# Designing a minibinder for an exposed strand of a LEA-2 domain protein

An arginine sits midway along an exposed β-strand of the target, a late embryogenesis abundant protein LEA-2 subgroup domain-containing protein from a Myxococcales bacterium. Its side chain offers both a positive charge and a long hydrocarbon stem. Every structure and binding effect below was predicted by computation, and none was measured.

Target sequence: MQGFLLQDWTTIRMQFSIQSVIQTEANWLDLQDYQDATAWLELRECTIATGHTSLRFDYETAPTRDESMFRASAASPTFTATPPLLATSPDVQKLVLGNTVPLARWLRWKLIATAVGSSGVSDVTFRIAVAGNRVGGR

Starting binder, 77 residues: DRLLEVLRNAIKEEGLEVAKASVSIDEEGNLEIRITDEDGDQYIQYVGKEFAPYWEEIIREFVKEVVRDRKERRARR

The predicted pose of the binder on its target:
Amino acid sequence: MQGFLLQDWTTIRMQFSIQSVIQTEANWLDLQDYQDATAWLELRECTIATGHTSLRFDYETAPTRDESMFRASAASPTFTATPPLLATSPDVQKLVLGNTVPLARWLRWKLIATAVGSSGVSDVTFRIAVAGNRVGGR
Amino acid sequence: DRLLEVLRNAIKEEGLEVAKASVSIDEEGNLEIRITDEDGDQYIQYVGKEFAPYWEEIIREFVKEVVRDRKERRARR
């Protein structure tokens, strides 16, 4: 297995009216030579705004970088309350990718919030690593 | 543009050392504020278009939040 960073440590703040954030295209992973993968979400901080009821990460895959081609391959657990997370003990979530929608060439994360209220800012600090198996053992 | 200048001035006023800073507006009209500090850590805030009259104030507060978060992270590392 070979390891990659899909996302290095980053803090995202979302005003309550924001329902989704898609990873910057420049950082999408090219899995051209890989047949399967596992994602490791490290969550260092997660504060859920009053105006959001939940947060989750979708892991989307597509054969091209066209927006219309992306489909969710896996998702993190849904976070419905501000957890008592401390940066000294990040929560790690392991997910096998490709079980529902087969992995294609491109992989990105998408942070999704359920917007129901009228106030607050959600704040998430996270890192995502991906380990994949090469086709043909190269 | 004016929003990027507000961001740069706030960064300077707070004494924050950054590798990159940017402001952009997406296709839906929502604001993205992005800072990458000298350590490579990213801080990004997304703000709804309905808050456009307050975007400059929000940018200034965002920079203050980045400074506070960096102090807390360094204290915990």
């Amino acid at each position: 297995m070979q390891g990659f960073l899909l996302q290095d440590w980053t803090t995202i703040r979302m005003q309550f009216s924001i329902q989704s954030v898609i990873q910057t295209e420049a950082n999408w992973l090219d899995l051209q030579d890989y047949q399967d993968a596992t994602a490791w979400l490290e969550l260092r901080e997660c504060t859920i705004a009053t105006g959001h009821t939940s947060l989750r990460f979708d892991y989307e895959t597509a054969p091209t970088r066209d927006e219309s081609m992306f489909r969710a391959s896996a998702a993190s657990p849904t976070f419905t309350a501000t957890p008592p997370l401390l940066a000294t003990s990040p929560d790690v979530q392991k997910l096998v990718l490709g079980n529902t929608v087969p992995l294609a060439r491109w992989l990105r994360w998408k942070l999704i919030a359920t917007a129901v209220g009228s106030s607050g800012v959600s704040d998430v600090t996270f890192r995502i690593a991906v380990a994949g198996n090469r086709v043909g053992g190269r | 543009d004016r929003l990027l200048e507000v961001l740069r001035n706030a960064i300077k006023e707070e004494g924050l050392e950054v590798a990159k800073a940017s402001v952009s507006i997406d296709e839906e009209g929502n604001l993205e504020i992005r800072i990458t500090d000298e350590d490579g850590d990213q801080y990004i805030q997304y703000v709804g278009k309905e808050f456009a009259p307050y975007w400059e104030e929000i940018i200034r507060e965002f920079v203050k939040e980045v400074v506070r978060d960096r102090k807390e992270r360094r204290a915990r590392r």

The binder's third strand paired with the target's backbone at Thr11, Arg13 (that arginine) and Gln15, and its second helix lay alongside. Each variant was made from the working design, the best binder at that point, and compared with it. All mutations are in the binder.

## D41E+R76H+R77Q

Binder Asp41 grazed target Trp9, Arg76 rested on target Ala87, and Arg77 made no lasting contact. The variant was predicted to bind much better and became the working design.

Glu41 lay against target Trp9 and formed a salt bridge with target Arg44, plausibly thanks to its extra methylene. His76 and Gln77 stayed free, and binder Arg73 lost its hydrogen bonds to target Thr11 and Thr125. No mutation could be credited alone.

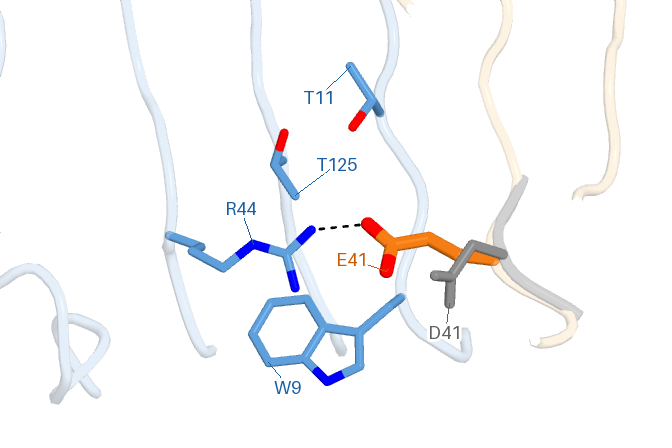
D41E is shown with the old side chain in gray, the new one in orange, and target Trp9, Thr11, Arg44 and Thr125 in blue. Throughout, dashed lines are the polar contacts of just the one model drawn; the discussion ignores those that don't recur across predictions.

## N30I+Y46F+G48E

Binder Asn30 touched target Ile18, Tyr46 nestled against target Ile12, Ile18 and Val21, and Gly48 skimmed target Gln15, Ser17 and Ile18. This variant scored far below the working design.

Ile30 and Phe46 kept the old contacts. Glu48 hydrogen-bonded to target Ser17, while binder Glu50 lost that bond. The loop may have needed glycine's flexibility.

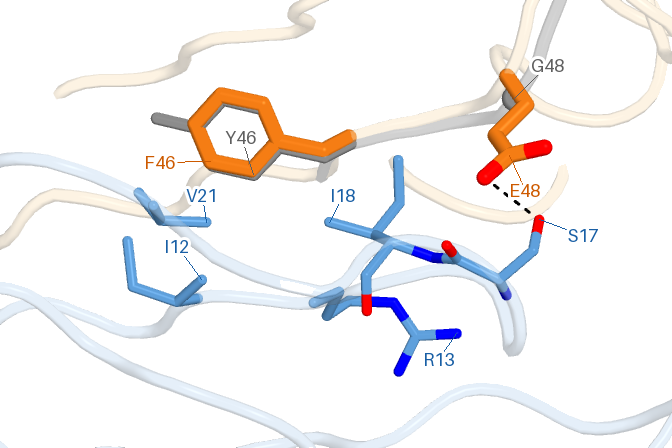
Y46F and G48E are shown with target Ile12, Arg13, Ser17, Ile18 and Val21.

## E41H+I44Y+E65R

Binder Glu41 met target Trp9 and Arg44, Ile44 touched target Thr10 from within the paired strand, and Glu65 leaned on target Arg13. The mutations were predicted to impair binding severely.

The binder could not be placed reliably. Possible causes were the lost acid at 41, a bulky ring at 44, and repulsion between Arg65 and target Arg13.

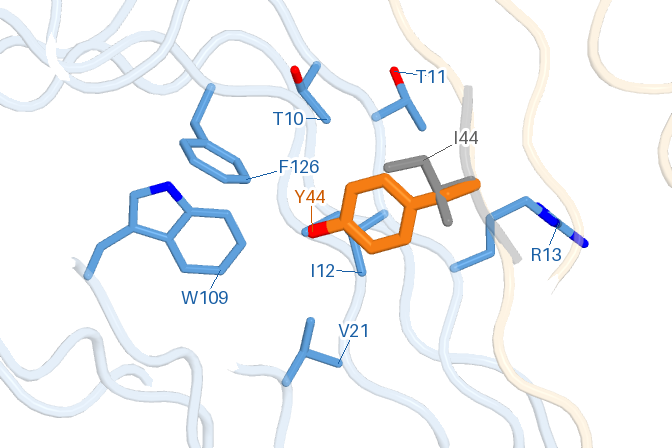
I44Y is overlaid on the earlier design's pose, near target Thr10, Thr11, Ile12 and Arg13.

## I44S+H76Y

Binder Ile44 shared backbone hydrogen bonds with target Thr11 and Arg13, whereas His76 had no regular partner. The pair ranked far worse.

The binding geometry became uncertain. Serine favors strands less than isoleucine and buries less surface, so it may have loosened the pairing, though Tyr76 could also have contributed.

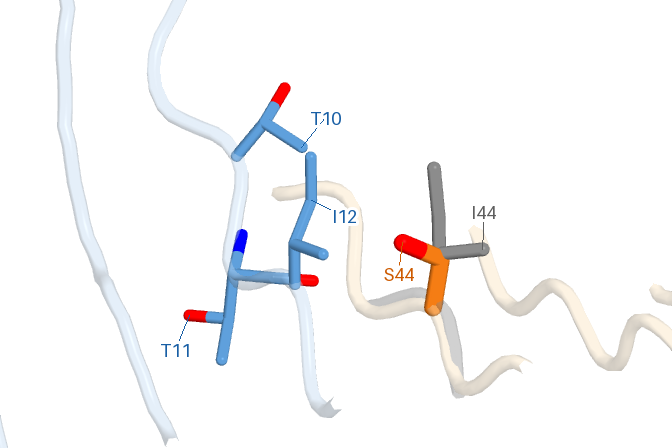
I44S is overlaid on the earlier design's pose, beside target Thr10, Thr11 and Ile12.

## E41K+F62R

Binder Glu41 paired with target Arg44, and the Phe62 ring lay against target Arg13. Predicted binding was much weaker.

No dependable complex emerged. Both mutations put a positive charge where a target arginine had been contacted, making repulsion a reasonable suspect.

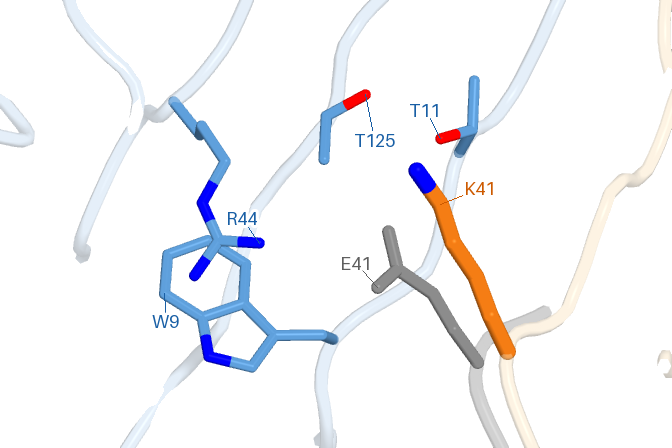
E41K is shown with target Trp9, Thr11, Arg44 and Thr125.

## E41L+V47K+E65Y

Binder Glu41 bridged to target Arg44, Val47 brushed target Gln15 and Ile18, and Glu65 touched target Arg13. The variant scored well below the working design.

Its position on the target was unresolved. Removing two acids and adding a lysine probably suited this arginine-bearing surface poorly.

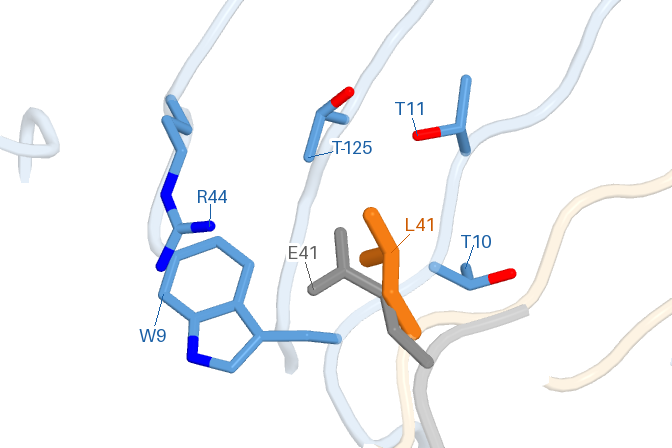
E41L is shown with target Trp9, Thr10, Thr11, Arg44 and Thr125.

## E41K+Q42L+Q45E

Besides the Glu41 bridge to target Arg44, this variant altered binder Gln42, which lay against target Thr10, and Gln45, which hydrogen-bonded to target Arg13 and Gln15. It was predicted to bind far worse.

Lys41 hydrogen-bonded to target Thr11, and Leu42 still touched target Thr10. Glu45 formed a salt bridge with target Arg13 but lacked glutamine's bond to target Gln15. A new salt bridge evidently did not guarantee a better design.

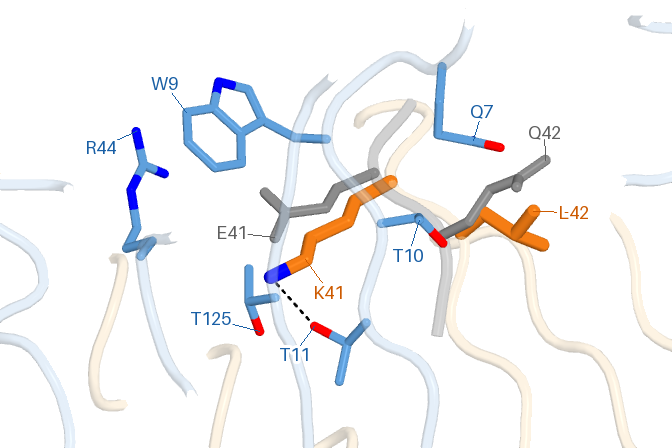
Q42L and E41K are shown with target Trp9, Thr10, Thr11 and Arg44.

## Q42M+H76V

Binder Gln42 paired through its backbone with target Trp9 and Thr11 and touched target Thr10, while His76 was unengaged. The ranking was essentially unchanged, and the working design stayed.

Met42 reproduced those contacts, and Val76 only grazed target Thr88. Backbone bonds need no particular side chain, which may explain the tolerance.

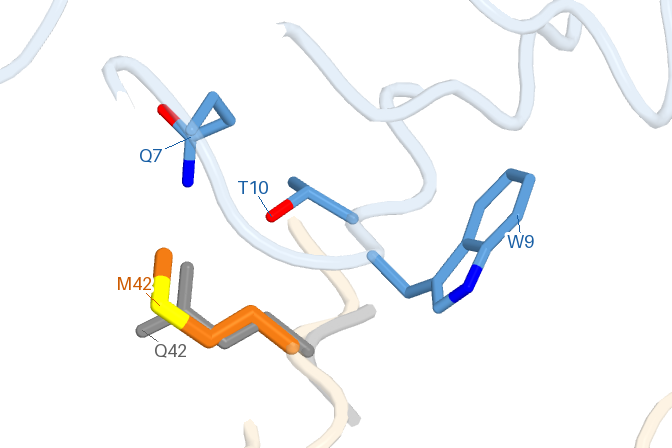
Q42M is shown with target Gln7, Trp9 and Thr10.

## I44V+E65D

Binder Ile44 touched target Thr10, and Glu65 touched target Arg13. Shortening both was predicted to weaken binding.

Val44 kept the backbone pairing but lost target Thr10. Asp65 still reached target Arg13, which binder Arg68 now approached. That repulsion, or aspartate's poor fit in helices, may have mattered.

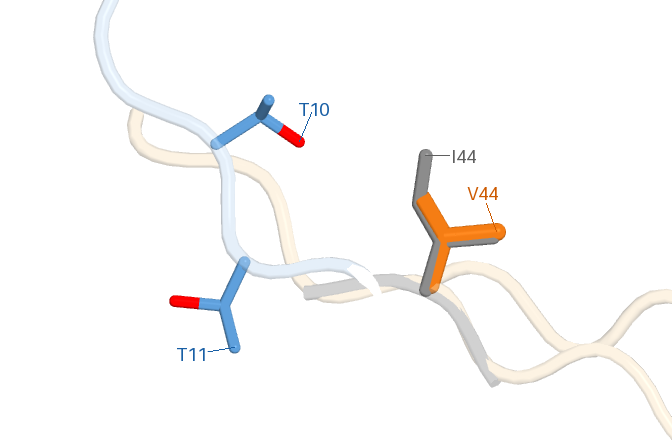
I44V is shown with target Thr10 and Thr11.

## F51G+D69L

Binder Phe51, in a loop, rested on target Phe16, and helical Asp69 had no consistent contact. The variant ranked far better and became the working design.

Leu69 settled against target Thr11, removing an acid from the vicinity of target Glu45 and Asp123. Gly51 hardly reached target Phe16, but binder Val47 and Glu50 now lay against that ring, and Gly48 gained backbone pairing with target Gln15. Removing the bulky side chain may have let the loop close in, although neither mutation was tested alone.

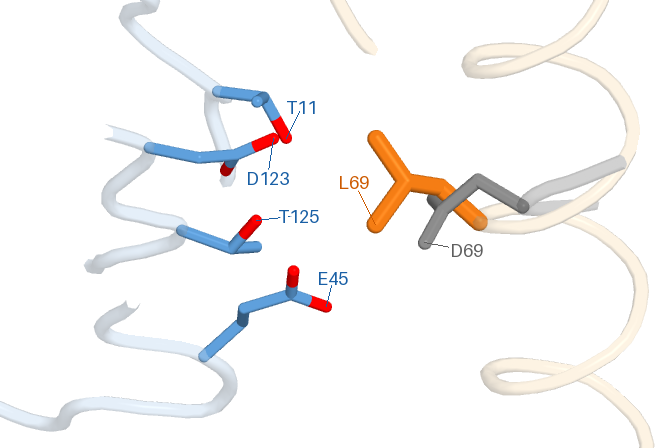
D69L is shown with target Thr11, Glu45, Asp123 and Thr125.

## I44V+Y46F+K49E

Binder Ile44 now touched target Ile12, Tyr46 covered target Ile12, Ile18 and Val21, and Lys49 skimmed target Ser17. The variant scored about level with the working design and was not adopted.

All these contacts survived. The tyrosine hydroxyl and the extra isoleucine methyl seemed dispensable here, suggesting that the earlier losses involving Y46F and I44V owed more to the accompanying mutations.

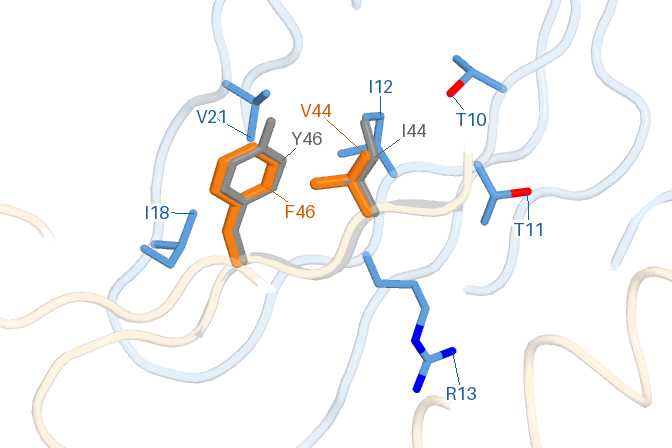
Y46F and I44V are shown with target Thr11, Ile12, Arg13, Ile18 and Val21.

## Q42R+V47R

Binder Gln42 hydrogen-bonded through its backbone to target Thr10 and Thr11, and Val47 lay against target Phe16. The two arginines were predicted to impair binding greatly.

No trustworthy arrangement was found. A long, charged side chain at 47 may have crowded the loop, and the added positive charge may have opposed the target's arginines.

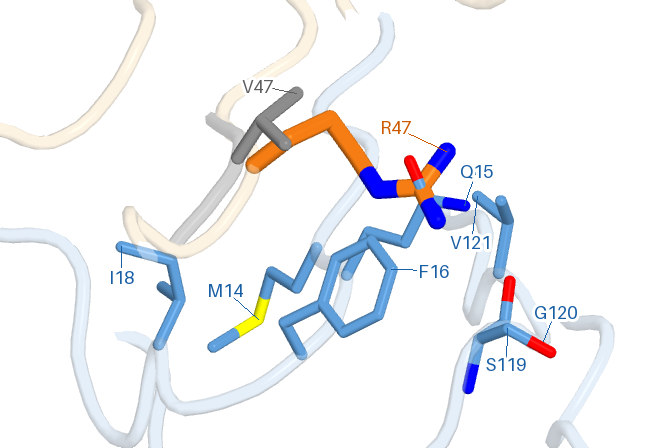
V47R is overlaid on the earlier design's pose, near target Gln15, Phe16, Ile18 and Val121.

## G51V+E65D+L69D

Binder Gly51 just reached target Phe16, Glu65 formed a salt bridge with target Arg13, and Leu69 touched target Thr11. This combination ranked far worse.

Val51 contacted target Phe16, but binder Val47 left that ring and Gly48 lost its pairing with target Gln15. Asp65 kept the bridge, while Asp69 sat near the acidic target Glu45 and Asp123. Loop displacement and repulsion were both plausible costs.

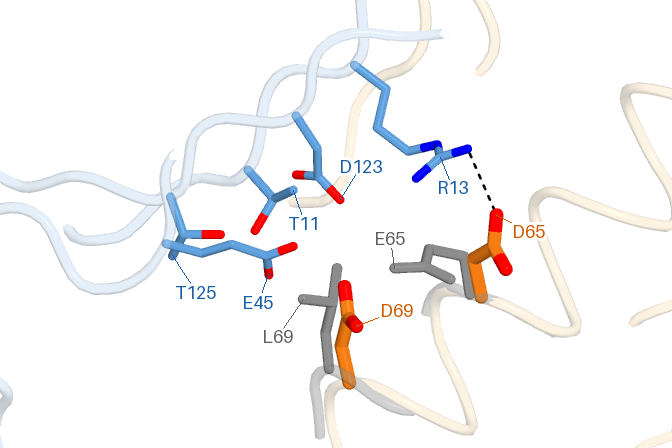
L69D and E65D are shown with target Thr11, Arg13, Glu45 and Asp123.

## E41A+I58E+L69F

Binder Glu41 engaged target Trp9 and Arg44, Ile58 brushed target Gln15 and Phe16, and Leu69 met target Thr11. The variant was predicted to bind much worse.

Ala41 lost the salt bridge, and Phe69 touched target Thr11 and Asp123. Glu58 hydrogen-bonded to target Gln15, which lost its bond to binder Gln45 and its backbone pairing with Gly48. Binder Val47 also left target Phe16, so the new acid may have disturbed the loop.

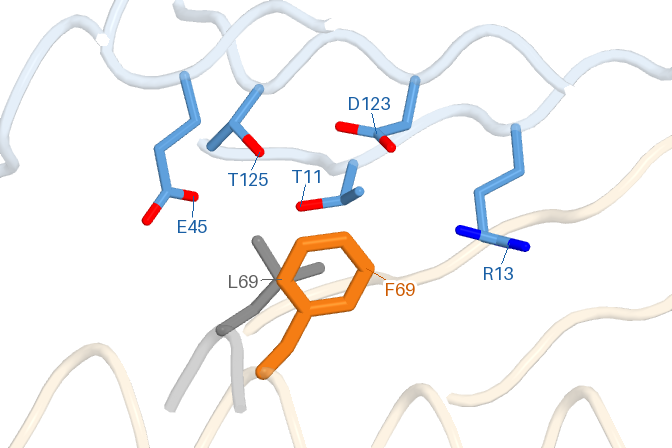
L69F is shown with target Thr11, Arg13, Glu45 and Asp123.

## E41D+E72V

Binder Glu41 reached target Trp9 and Arg44, and Glu72 sat near the similarly charged target Glu45. Predicted binding changed little, so the working design was retained.

Asp41 lost both contacts, while Val72 shed the charge and touched target Leu86. Either these effects cancelled or the salt bridge at 41 mattered less than it appeared to.

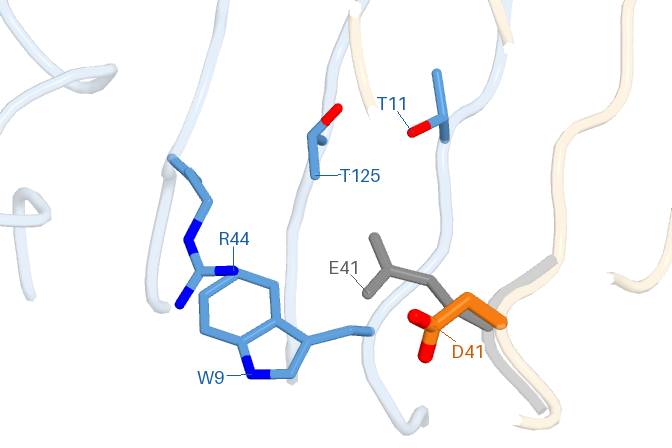
E41D is shown with target Trp9, Thr11, Arg44 and Thr125.

## F62T+H76R

Binder Phe62 lay against target Arg13, and His76 grazed target Ala87 and Thr88. The variant scored far below the working design.

Arg76 made fuller contact with target Ala87 and Thr88, but Thr62 lost target Arg13. An aromatic ring suits arginine's stem and flat charged group, so its removal was the likelier cause.

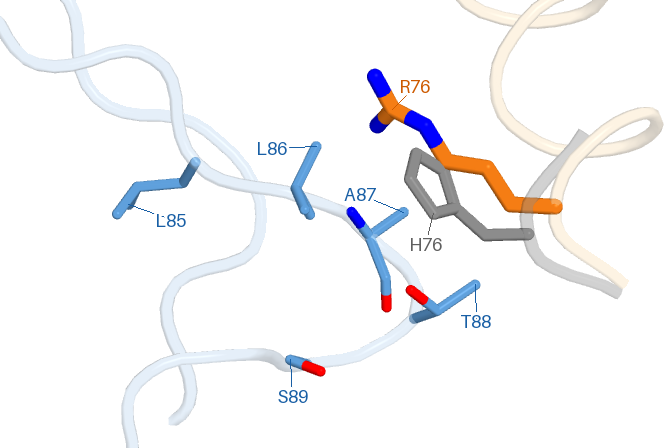
H76R is shown with target Leu86, Ala87 and Thr88.

## Y43K+Y54F

Binder Tyr43 rested on target Thr11, and Tyr54 lightly touched target Phe16. The mutations were predicted to weaken binding.

Lys43 still met target Thr11. Phe54, Val47 and Glu50 of the binder all lost target Phe16, and Gly48 lost its pairing with target Gln15. One or both tyrosines may have supported the loop indirectly.

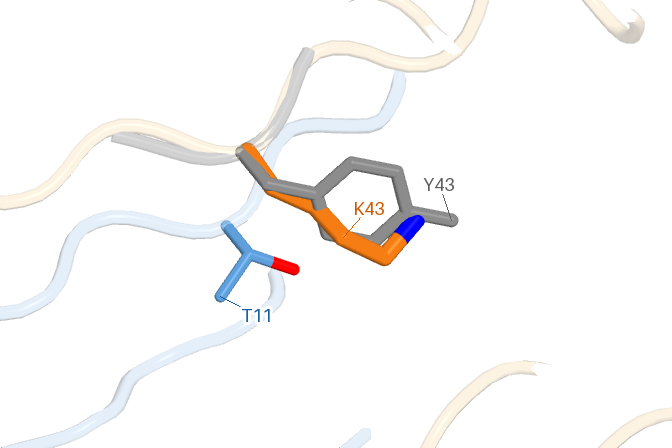
Y43K is shown with target Thr11.

## E50Q+I58L+R68K

Binder Glu50 touched target Phe16 and hydrogen-bonded to target Ser17, Ile58 skimmed target Gln15 and Phe16, and Arg68 formed a salt bridge with target Glu45. These conservative mutations ranked far worse.

Gln50 kept only target Ser17, Leu58 brushed only target Gln15, and Lys68 lost the bridge. Binder Val47 again left target Phe16, and the Gly48 backbone pairing broke. The loop's fit appeared sensitive even to similar side chains.

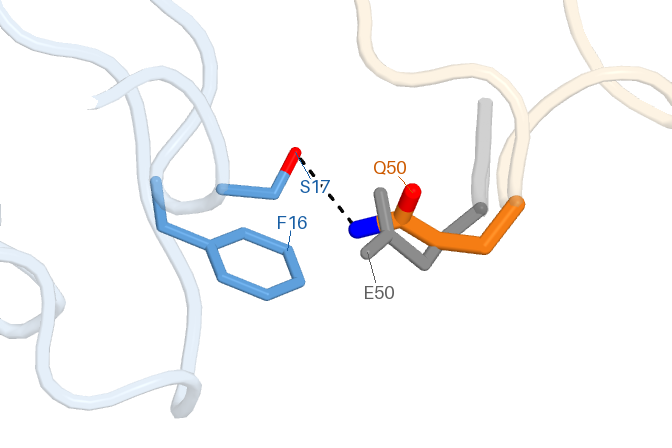
E50Q is shown with target Phe16 and Ser17.

## E41D+L69D+H76R

Binder Glu41 met target Trp9 and Arg44, Leu69 met target Thr11, and His76 brushed target Ala87 and Thr88. The variant was predicted to bind worse.

Asp41 and Arg76 found no lasting partners, and Asp69 lay near target Glu45 and Asp123. Since Gly51 remained and E41D had been tolerated alongside E72V, the result hinted that Leu69 contributed in its own right.

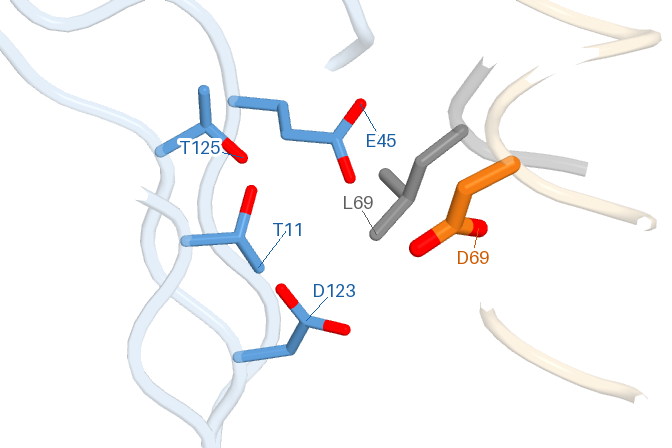
L69D is shown with target Thr11, Glu45, Asp123 and Thr125.

## The final design

The best design carried D41E+F51G+D69L+R76H+R77Q. It was predicted to bind far better than the starting binder, with a confidently modelled interface.

Final sequence: DRLLEVLRNAIKEEGLEVAKASVSIDEEGNLEIRITDEDGEQYIQYVGKEGAPYWEEIIREFVKEVVRLRKERRAHQ

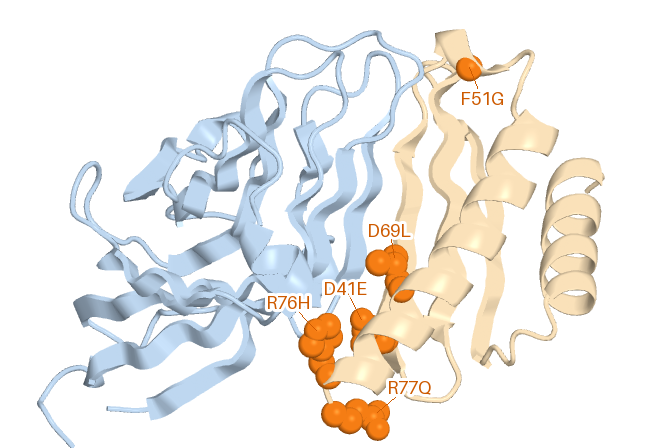
The final complex is shown with the target in pale blue, the binder in pale orange, and side chains that differ from the start as orange spheres.

## What this target wants from a binder

The predictions favored a binder strand at positions 42 to 48 paired with target Thr11, Arg13 and Gln15. It was best served by a branched hydrophobic residue at 44 and an aromatic ring at 46, over target Ile12, Ile18 and Val21. Around target Arg13, they favored binder Gln45, Phe62 and Glu65. At target Phe16 and Ser17, they favored a close-fitting loop with binder Val47, Gly48, Glu50 and Gly51.

On the helix, the preferred design placed Leu69 against target Thr11 and Arg68 opposite target Glu45. Binder Glu41 complemented target Trp9 and Arg44, though it was not always essential.

The predictions argued against positive charges near the target's arginines, an acid at binder position 69, serine or tyrosine at 44, and changes that pulled the loop off target Phe16. Because mutations always came in groups, each of these preferences remains an inference.